User: Which surface of the target does this 76-residue minibinder cover? The target is an Immunity protein 30 domain-containing protein from Actinomycetes.

Target sequence: MLMGNTPKLEGPTKTTTADPVAEFLRTVRGVLTTAEETIGVEDLEEGLERALAILQRNPEARESFENEIISLIDSPREGVVELVSFVMYELRWTAIQEAVRERMRDPSGNVSNIRLYEAMLDAFSDSWHERDLYRRFA

Starting binder: GKLFDEFIQNLEIAIKNETKMMRRKIDFNIKKYEDEGESDDDLIENIIDTIEYSIPNLIEDIKIILIDFINKLKAQ

Predicted starting complex, target first:
Amino acid sequence: MLMGNTPKLEGPTKTTTADPVAEFLRTVRGVLTTAEETIGVEDLEEGLERALAILQRNPEARESFENEIISLIDSPREGVVELVSFVMYELRWTAIQEAVRERMRDPSGNVSNIRLYEAMLDAFSDSWHERDLYRRFA
Amino acid sequence: GKLFDEFIQNLEIAIKNETKMMRRKIDFNIKKYEDEGESDDDLIENIIDTIEYSIPNLIEDIKIILIDFINKLKAQ
Repeated sequence: MLMGNTPKLEGPTKTTTADPVAEFLRTVRGVLTTAEETIGVEDLEEGLERALAILQRNPEARESFENEIISLIDSPREGVVELVSFVMYELRWTAIQEAVRERMRDPSGNVSNIRLYEAMLDAFSDSWHERDLYRRFA
Repeated sequence: GKLFDEFIQNLEIAIKNETKMMRRKIDFNIKKYEDEGESDDDLIENIIDTIEYSIPNLIEDIKIILIDFINKLKAQ
């Protein structure tokens, strides 16, 4: 009886965020898949809120989150602008802002993505052009 | 050649990116019109504003892509 509570039920019944970066990436994959399949931002916002909550609840993992976000910025598939803009409007992480600025300054392999980087940088302003698309910021 | 294919691909990506941004804004404006009972004139104005915002952005993207292509041609 004493032993029955310990190892066998721990995995599925615990909300283990022992690896919050893995939880973040799973959440982001869901957001990006939805973005490829739908037009409306209302379909994205629930996943974007979950992604933001993971970032806010795990400040110790900030550097790891920043590395993953930079990886997304370097291969900006559909939904990455929405993700980065939504979470950075709230968080204003300098490392991400500078990473986007650097990609705009060095356009060689990324010239087709310059408009996406401009859109991401706009979210670091209180006057973010797209903020009214989202209930959180409306 | 390879440079021309890359140029066309960059143009296609730029158009796709701008179109996707427009689609999301237009979808939002249509839903606002349907849900909040905005006038037909307001809907038309909001969609036109969306397009008017996107056109200069796309033209600037195309200019950057063209300059990059020209520079690569010169470096051959």

Advisor: It covers a patch of helices and loops where acidic side chains mix with hydrophobic ones. The binder's first helix runs past target I39, E42, E78 and E82, the stretch from S112 to L116, and the one from H129 to L133. Its second helix lies along target V111, I114, R115 and E118 and also reaches H129. All structures and binding changes here are computed predictions, not experimental observations.

User: Taking the starting binder as the parent, is the E18Y mutant worse at binding the target?

Advisor: Yes, it is predicted to be far worse. In the parent, E18 on the first helix forms a salt bridge with target R115. Tyrosine removes the charge and adds bulk, either of which could matter, but the mutant cannot be placed reliably on the target, so its contacts are unknown.

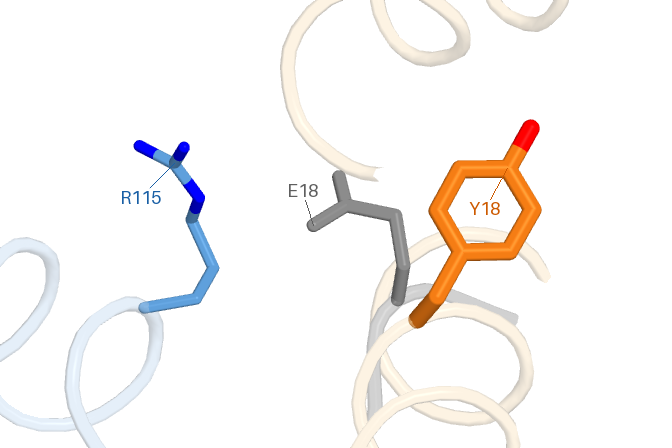
E18Y beside target R115, with the old side chain gray, the new one orange and target residues blue. Throughout, dashed lines are the polar contacts of just the one model drawn; the text follows the consensus of the predictions, so the two can differ.

User: Is it correct to say that K25R outperforms the parent?

Advisor: Correct, it is predicted to bind better, and it becomes the parent. On the first helix, lysine hydrogen-bonds to target H129 and rests against E130 and L133. Arginine bonds to the H129 backbone, keeps L133 and forms salt bridges with E130 and D132. Its broad charged tip probably suits this pair of acids.

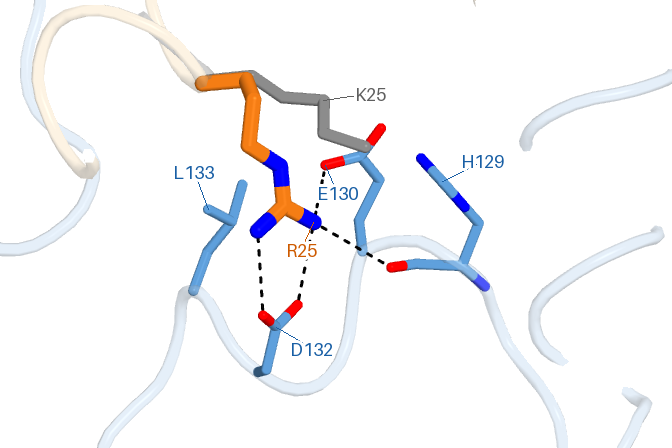
K25R with target H129, E130, D132 and L133.

User: Is the interaction likely to be reinforced by N17G?

Advisor: No, it is predicted to weaken, so N17 stays. This first-helix asparagine lies against target L116, whereas glycine makes no lasting contact. Glycine's flexibility may also loosen the helix.

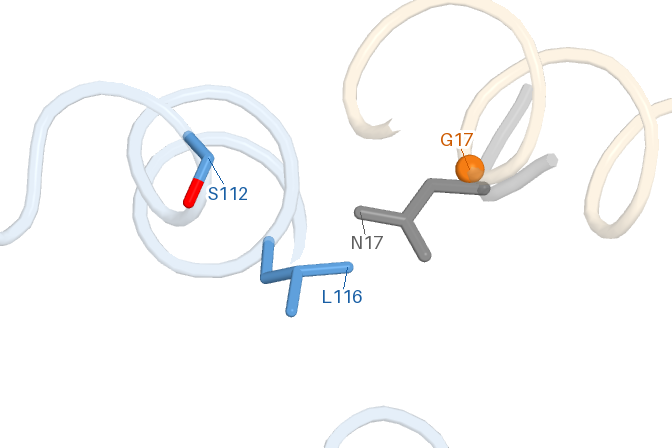
N17G with target S112 and L116.

User: Would you rate E18D as positive, negative or null for affinity?

Advisor: Null, by the prediction, and the parent keeps E18. The shorter aspartate still touches target R115 but loses the salt bridge. Elsewhere, binder M21 gains target V81, and binder E60 comes near the like-charged target E118. The bridge itself seems dispensable, at least when a small acidic residue remains.

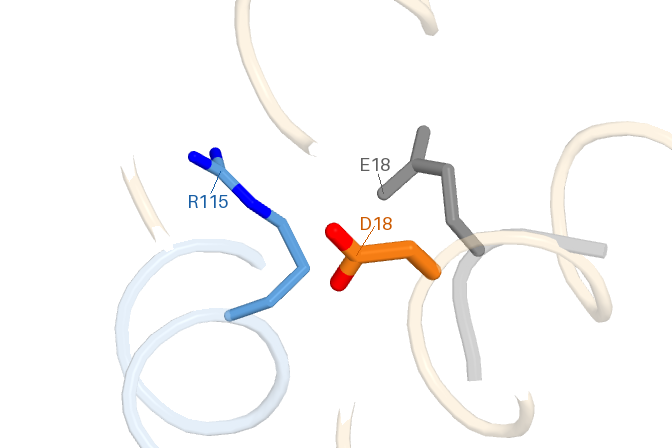
E18D with target R115.

User: What does Y53R do to affinity?

Advisor: Nothing meaningful; predicted affinity holds steady and Y53 stays. The tyrosine, on the second helix, leans on target H129, while arginine only grazes E130. Binder D61 also loses contact with target R115, with no evident net cost.

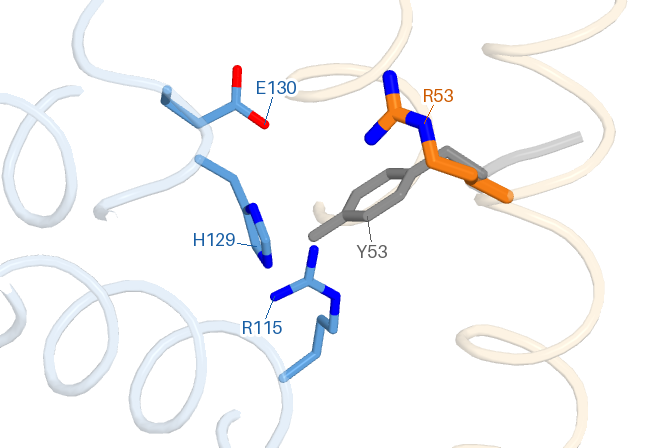
Y53R with target R115, H129 and E130.

User: Would N10Q+Y53R+D61R+I64L bind better or worse than the parent?

Advisor: Worse, as modelled, so none is kept. On the first helix, Q10 turns a simple contact with target S112 into hydrogen bonding. On the second, R53 hydrogen-bonds to target H129, R61 replaces an acid near target E118 with a salt bridge, and L64 touches target V111 where isoleucine touched I114. These mostly attractive contacts do not explain the loss, and no single change can be blamed.

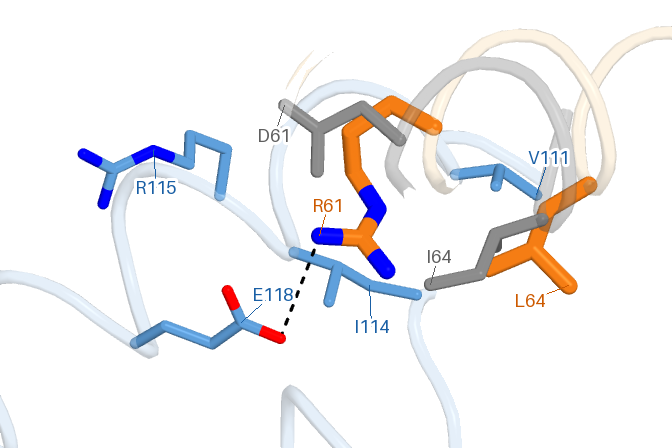
D61R and I64L with target V111, I114, R115 and E118.

User: Is D61Y worse at binding than the parent?

Advisor: No, it is predicted to be equivalent, and D61 stays. Tyrosine keeps the contact with target R115, adds I114 and removes a negative charge near E118, while binder N10 loses target S112. Relieving that repulsion is apparently not enough in this mutant.

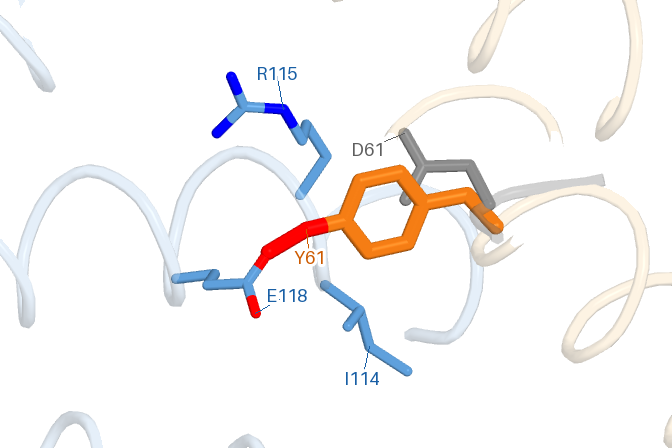
D61Y with target I114, R115 and E118.

User: Is it correct that N57H outperforms the parent?

Advisor: Correct, its computed binding is better, and H57 joins R25 in the parent. Both asparagine and histidine at this second-helix position sit against target R115, so no new partner explains the gain. A flat ring may offer a better surface for the arginine to lie on.

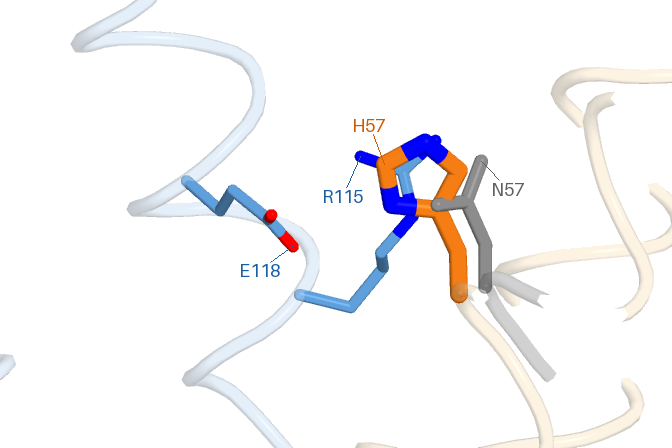
N57H with target R115 and E118.

User: Is K20N+R24L+R25K+F28H likely to reinforce the interaction?

Advisor: No, it is expected to undermine it, and the parent stands. All four lie on the first helix. N20 loses the salt bridge to target E78. L24 still touches target E82 but gives up arginine's bridges to E78 and E82 and its hydrogen bonds to the A35 and I39 backbone. K25 bridges target D132 but no longer E130, while H28 keeps target L133 and adds a bond to the D132 backbone. Lost charge pairing is a plausible cause, though the changes cannot be separated here.

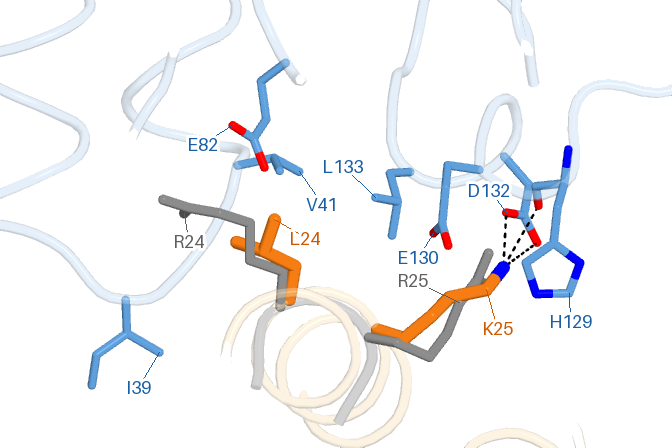
R24L and R25K with target I39, V41, E82, H129, E130, D132 and L133.

User: Is I13V positive, negative or null for affinity?

Advisor: Most likely null, as computed, so I13 stays. The smaller valine still reaches target S112 from the first helix, which may be all this position needs. Binder R23 loses its contact with target I39.

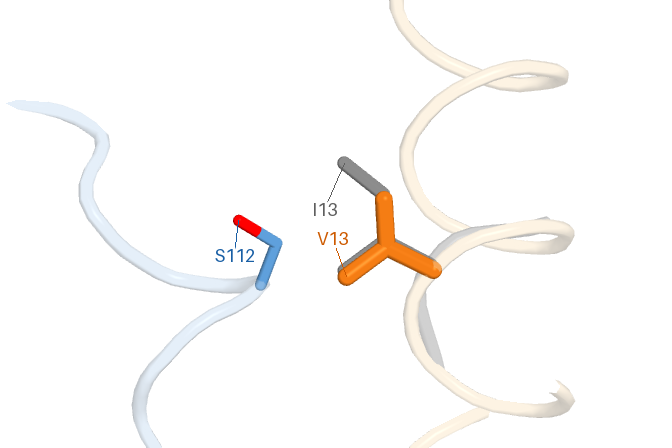
I13V with target S112.

User: What does H57F do to affinity?

Advisor: Predicted affinity holds steady, and H57 stays. Phenylalanine lies against target R115 as histidine does, which fits the idea that a ring is what counts. First-helix contacts shift both ways: binder K20 gains target I39, for example, while binder M21 loses target L116.

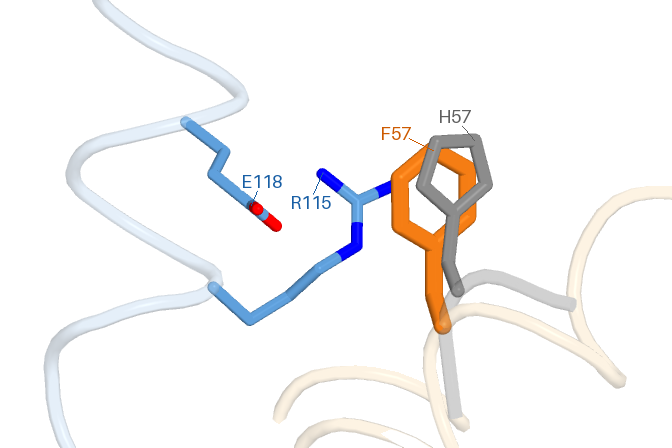
H57F with target R115 and E118.

User: Would H57D bind better or worse than the parent?

Advisor: Far worse, according to the prediction, so it is dropped. Aspartate gives up the ring's contact with target R115 and puts a negative charge near target E118. Lost packing and repulsion probably add up, despite new contacts from binder E18 and I65 to target R115 and V111, respectively.

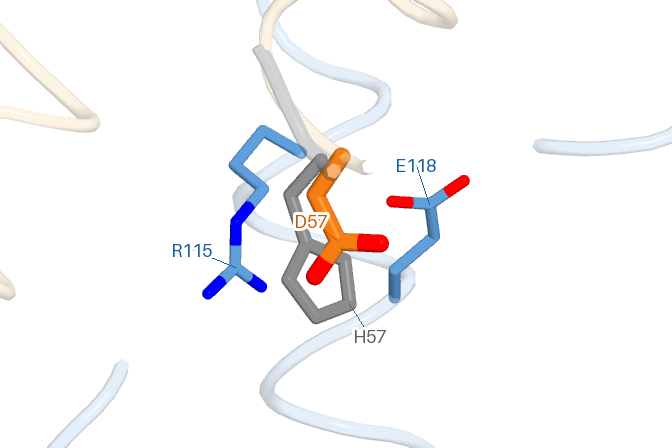
H57D with target R115 and E118.

User: Is R25Q worse at binding than the parent?

Advisor: Yes, it is modelled as worse, and R25 stays. Neutral glutamine only brushes target H129, E130 and L133, without arginine's salt bridges or backbone hydrogen bond, which probably accounts for the decline. Binder N17 and M21 also lose target L116.

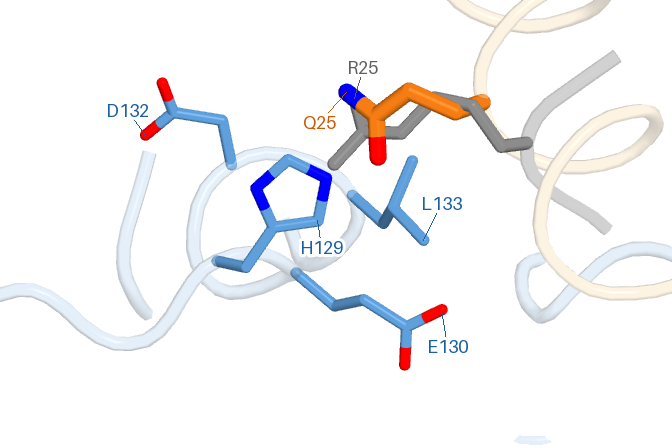
R25Q with target H129, E130, D132 and L133.

User: Is it correct to say that R25M outperforms the parent?

Advisor: Incorrect; it is predicted to bind far worse and is not kept. Methionine rests against target E130 and L133, but the salt bridges and the bond to H129 are gone. A long side chain alone seems a poor substitute for positive charge at this acidic spot.

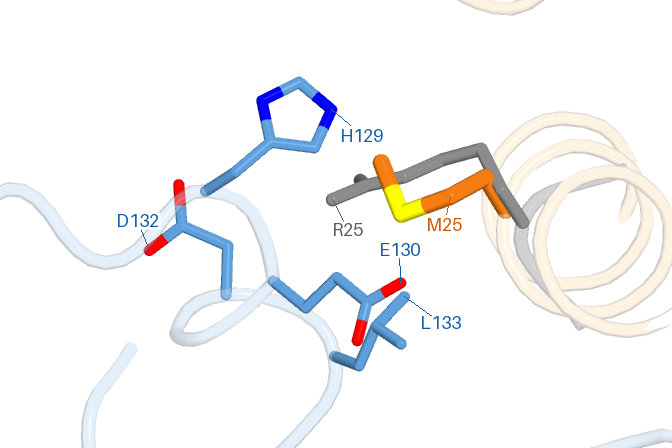
R25M with target H129, E130, D132 and L133.

User: Is the interaction likely to be reinforced by M21W?

Advisor: Yes, it is predicted to strengthen, and this mutant becomes the parent. Methionine on the first helix touches target R115, L116 and A119; tryptophan keeps the first two. Binder R24 gains target L133 but loses its bond to A35, and binder N17 loses target S112 and L116. The contacts do not readily explain the gain, though a large ring may fill this partly hydrophobic site better.

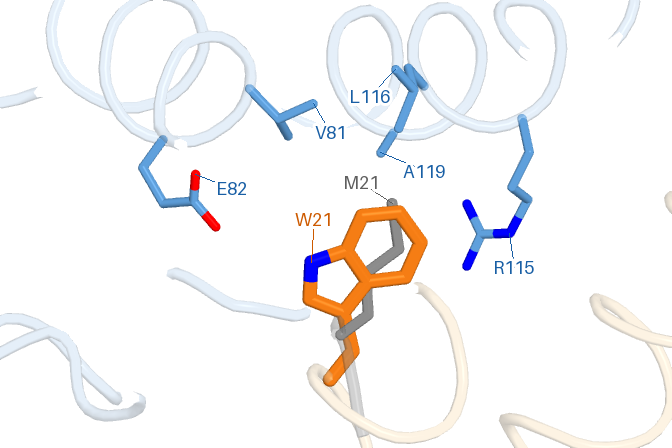
M21W with target V81, E82, R115, L116 and A119.

User: How would you rate Y53Q: positive, negative or null?

Advisor: Negative for predicted affinity, so Y53 stays. Glutamine hardly reaches target H129, where tyrosine rests, although binder W21 gains target A119. Since arginine alone also gives up that packing without a penalty, its loss cannot be the whole explanation.

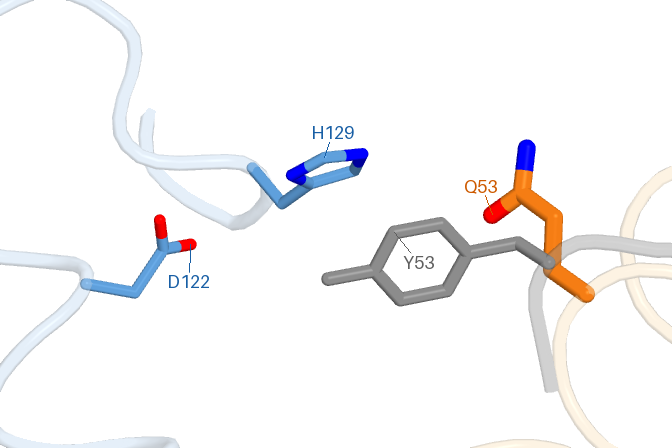
Y53Q with target D122 and H129.

User: What does W21F+R23L+E60K+D61S do to affinity?

Advisor: It raises predicted affinity, and all four changes enter the parent. F21 keeps target R115 and L116 and adds V81 and A119, while nearby L23 only skims target I39, which arginine lay against. On the second helix, K60 forms a salt bridge with target E118 where glutamate had no stable contact, and S61 largely lets go of target R115. A snugger ring and better charge matching may both help, but neither is isolated.

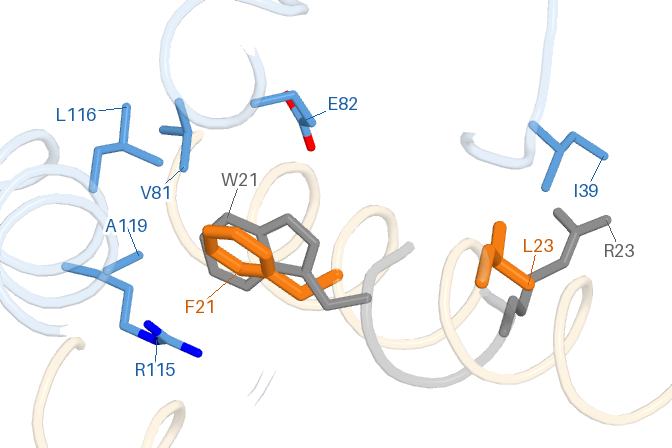
W21F and R23L with target I39, V81, E82, R115, L116 and A119.

User: Would Y53R+P56E+H57F+A75S bind better or worse than the parent?

Advisor: Neither; it is expected to bind about the same, so the parent stands. R53 keeps tyrosine's contact with target H129, adding a hydrogen bond there and a salt bridge to E130. F57 stays against target R115, and second-helix positions 56 and 75 make no lasting contact before or after. Losses elsewhere, including binder F21 against target A119, may offset the gains.

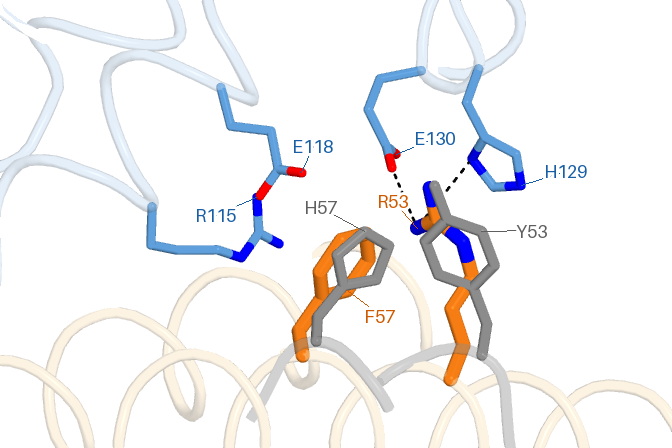
Y53R and H57F with target R115, E118, H129 and E130.

User: Which design is best overall?

Advisor: The one carrying M21F+R23L+K25R+N57H+E60K+D61S, which is predicted to bind far better than the starting binder and has a confidently modelled interface.

Its sequence: GKLFDEFIQNLEIAIKNETKFMLRRIDFNIKKYEDEGESDDDLIENIIDTIEYSIPHLIKSIKIILIDFINKLKAQ

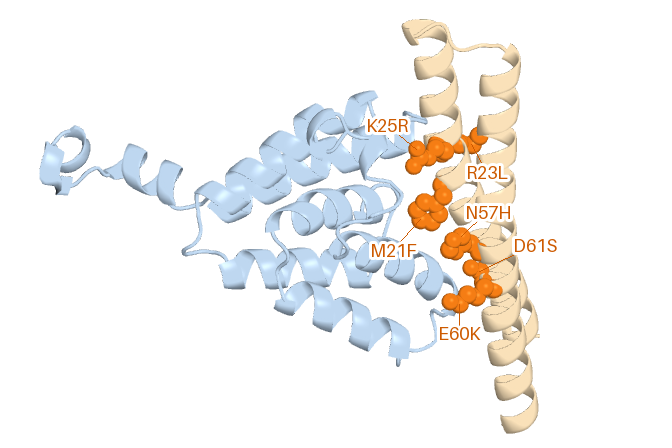
The whole final complex, with the target pale blue, the binder pale orange and side chains that differ from the start as orange spheres.

User: What does this target want from a binder?

Advisor: The predictions favor positive charges facing the target's acids and rings beside its R115. The clearest case is arginine at binder position 25, pairing with target E130 and D132. Position 21 favors an aromatic side chain against target R115 and L116, and position 57 a histidine or phenylalanine against R115. Position 18 accepts either acid, and position 53 tyrosine or arginine. Binder K20, R24 and K60 pair with target E78, E82 and E118, respectively, though their support comes only from combined changes.

The predictions argue most strongly against tyrosine at binder position 18, methionine at 25 and aspartate at 57, and also against glycine at 17 and glutamine at 25 or 53. They favor judging the interface as a whole, since an extra salt bridge or hydrogen bond does not always improve computed binding.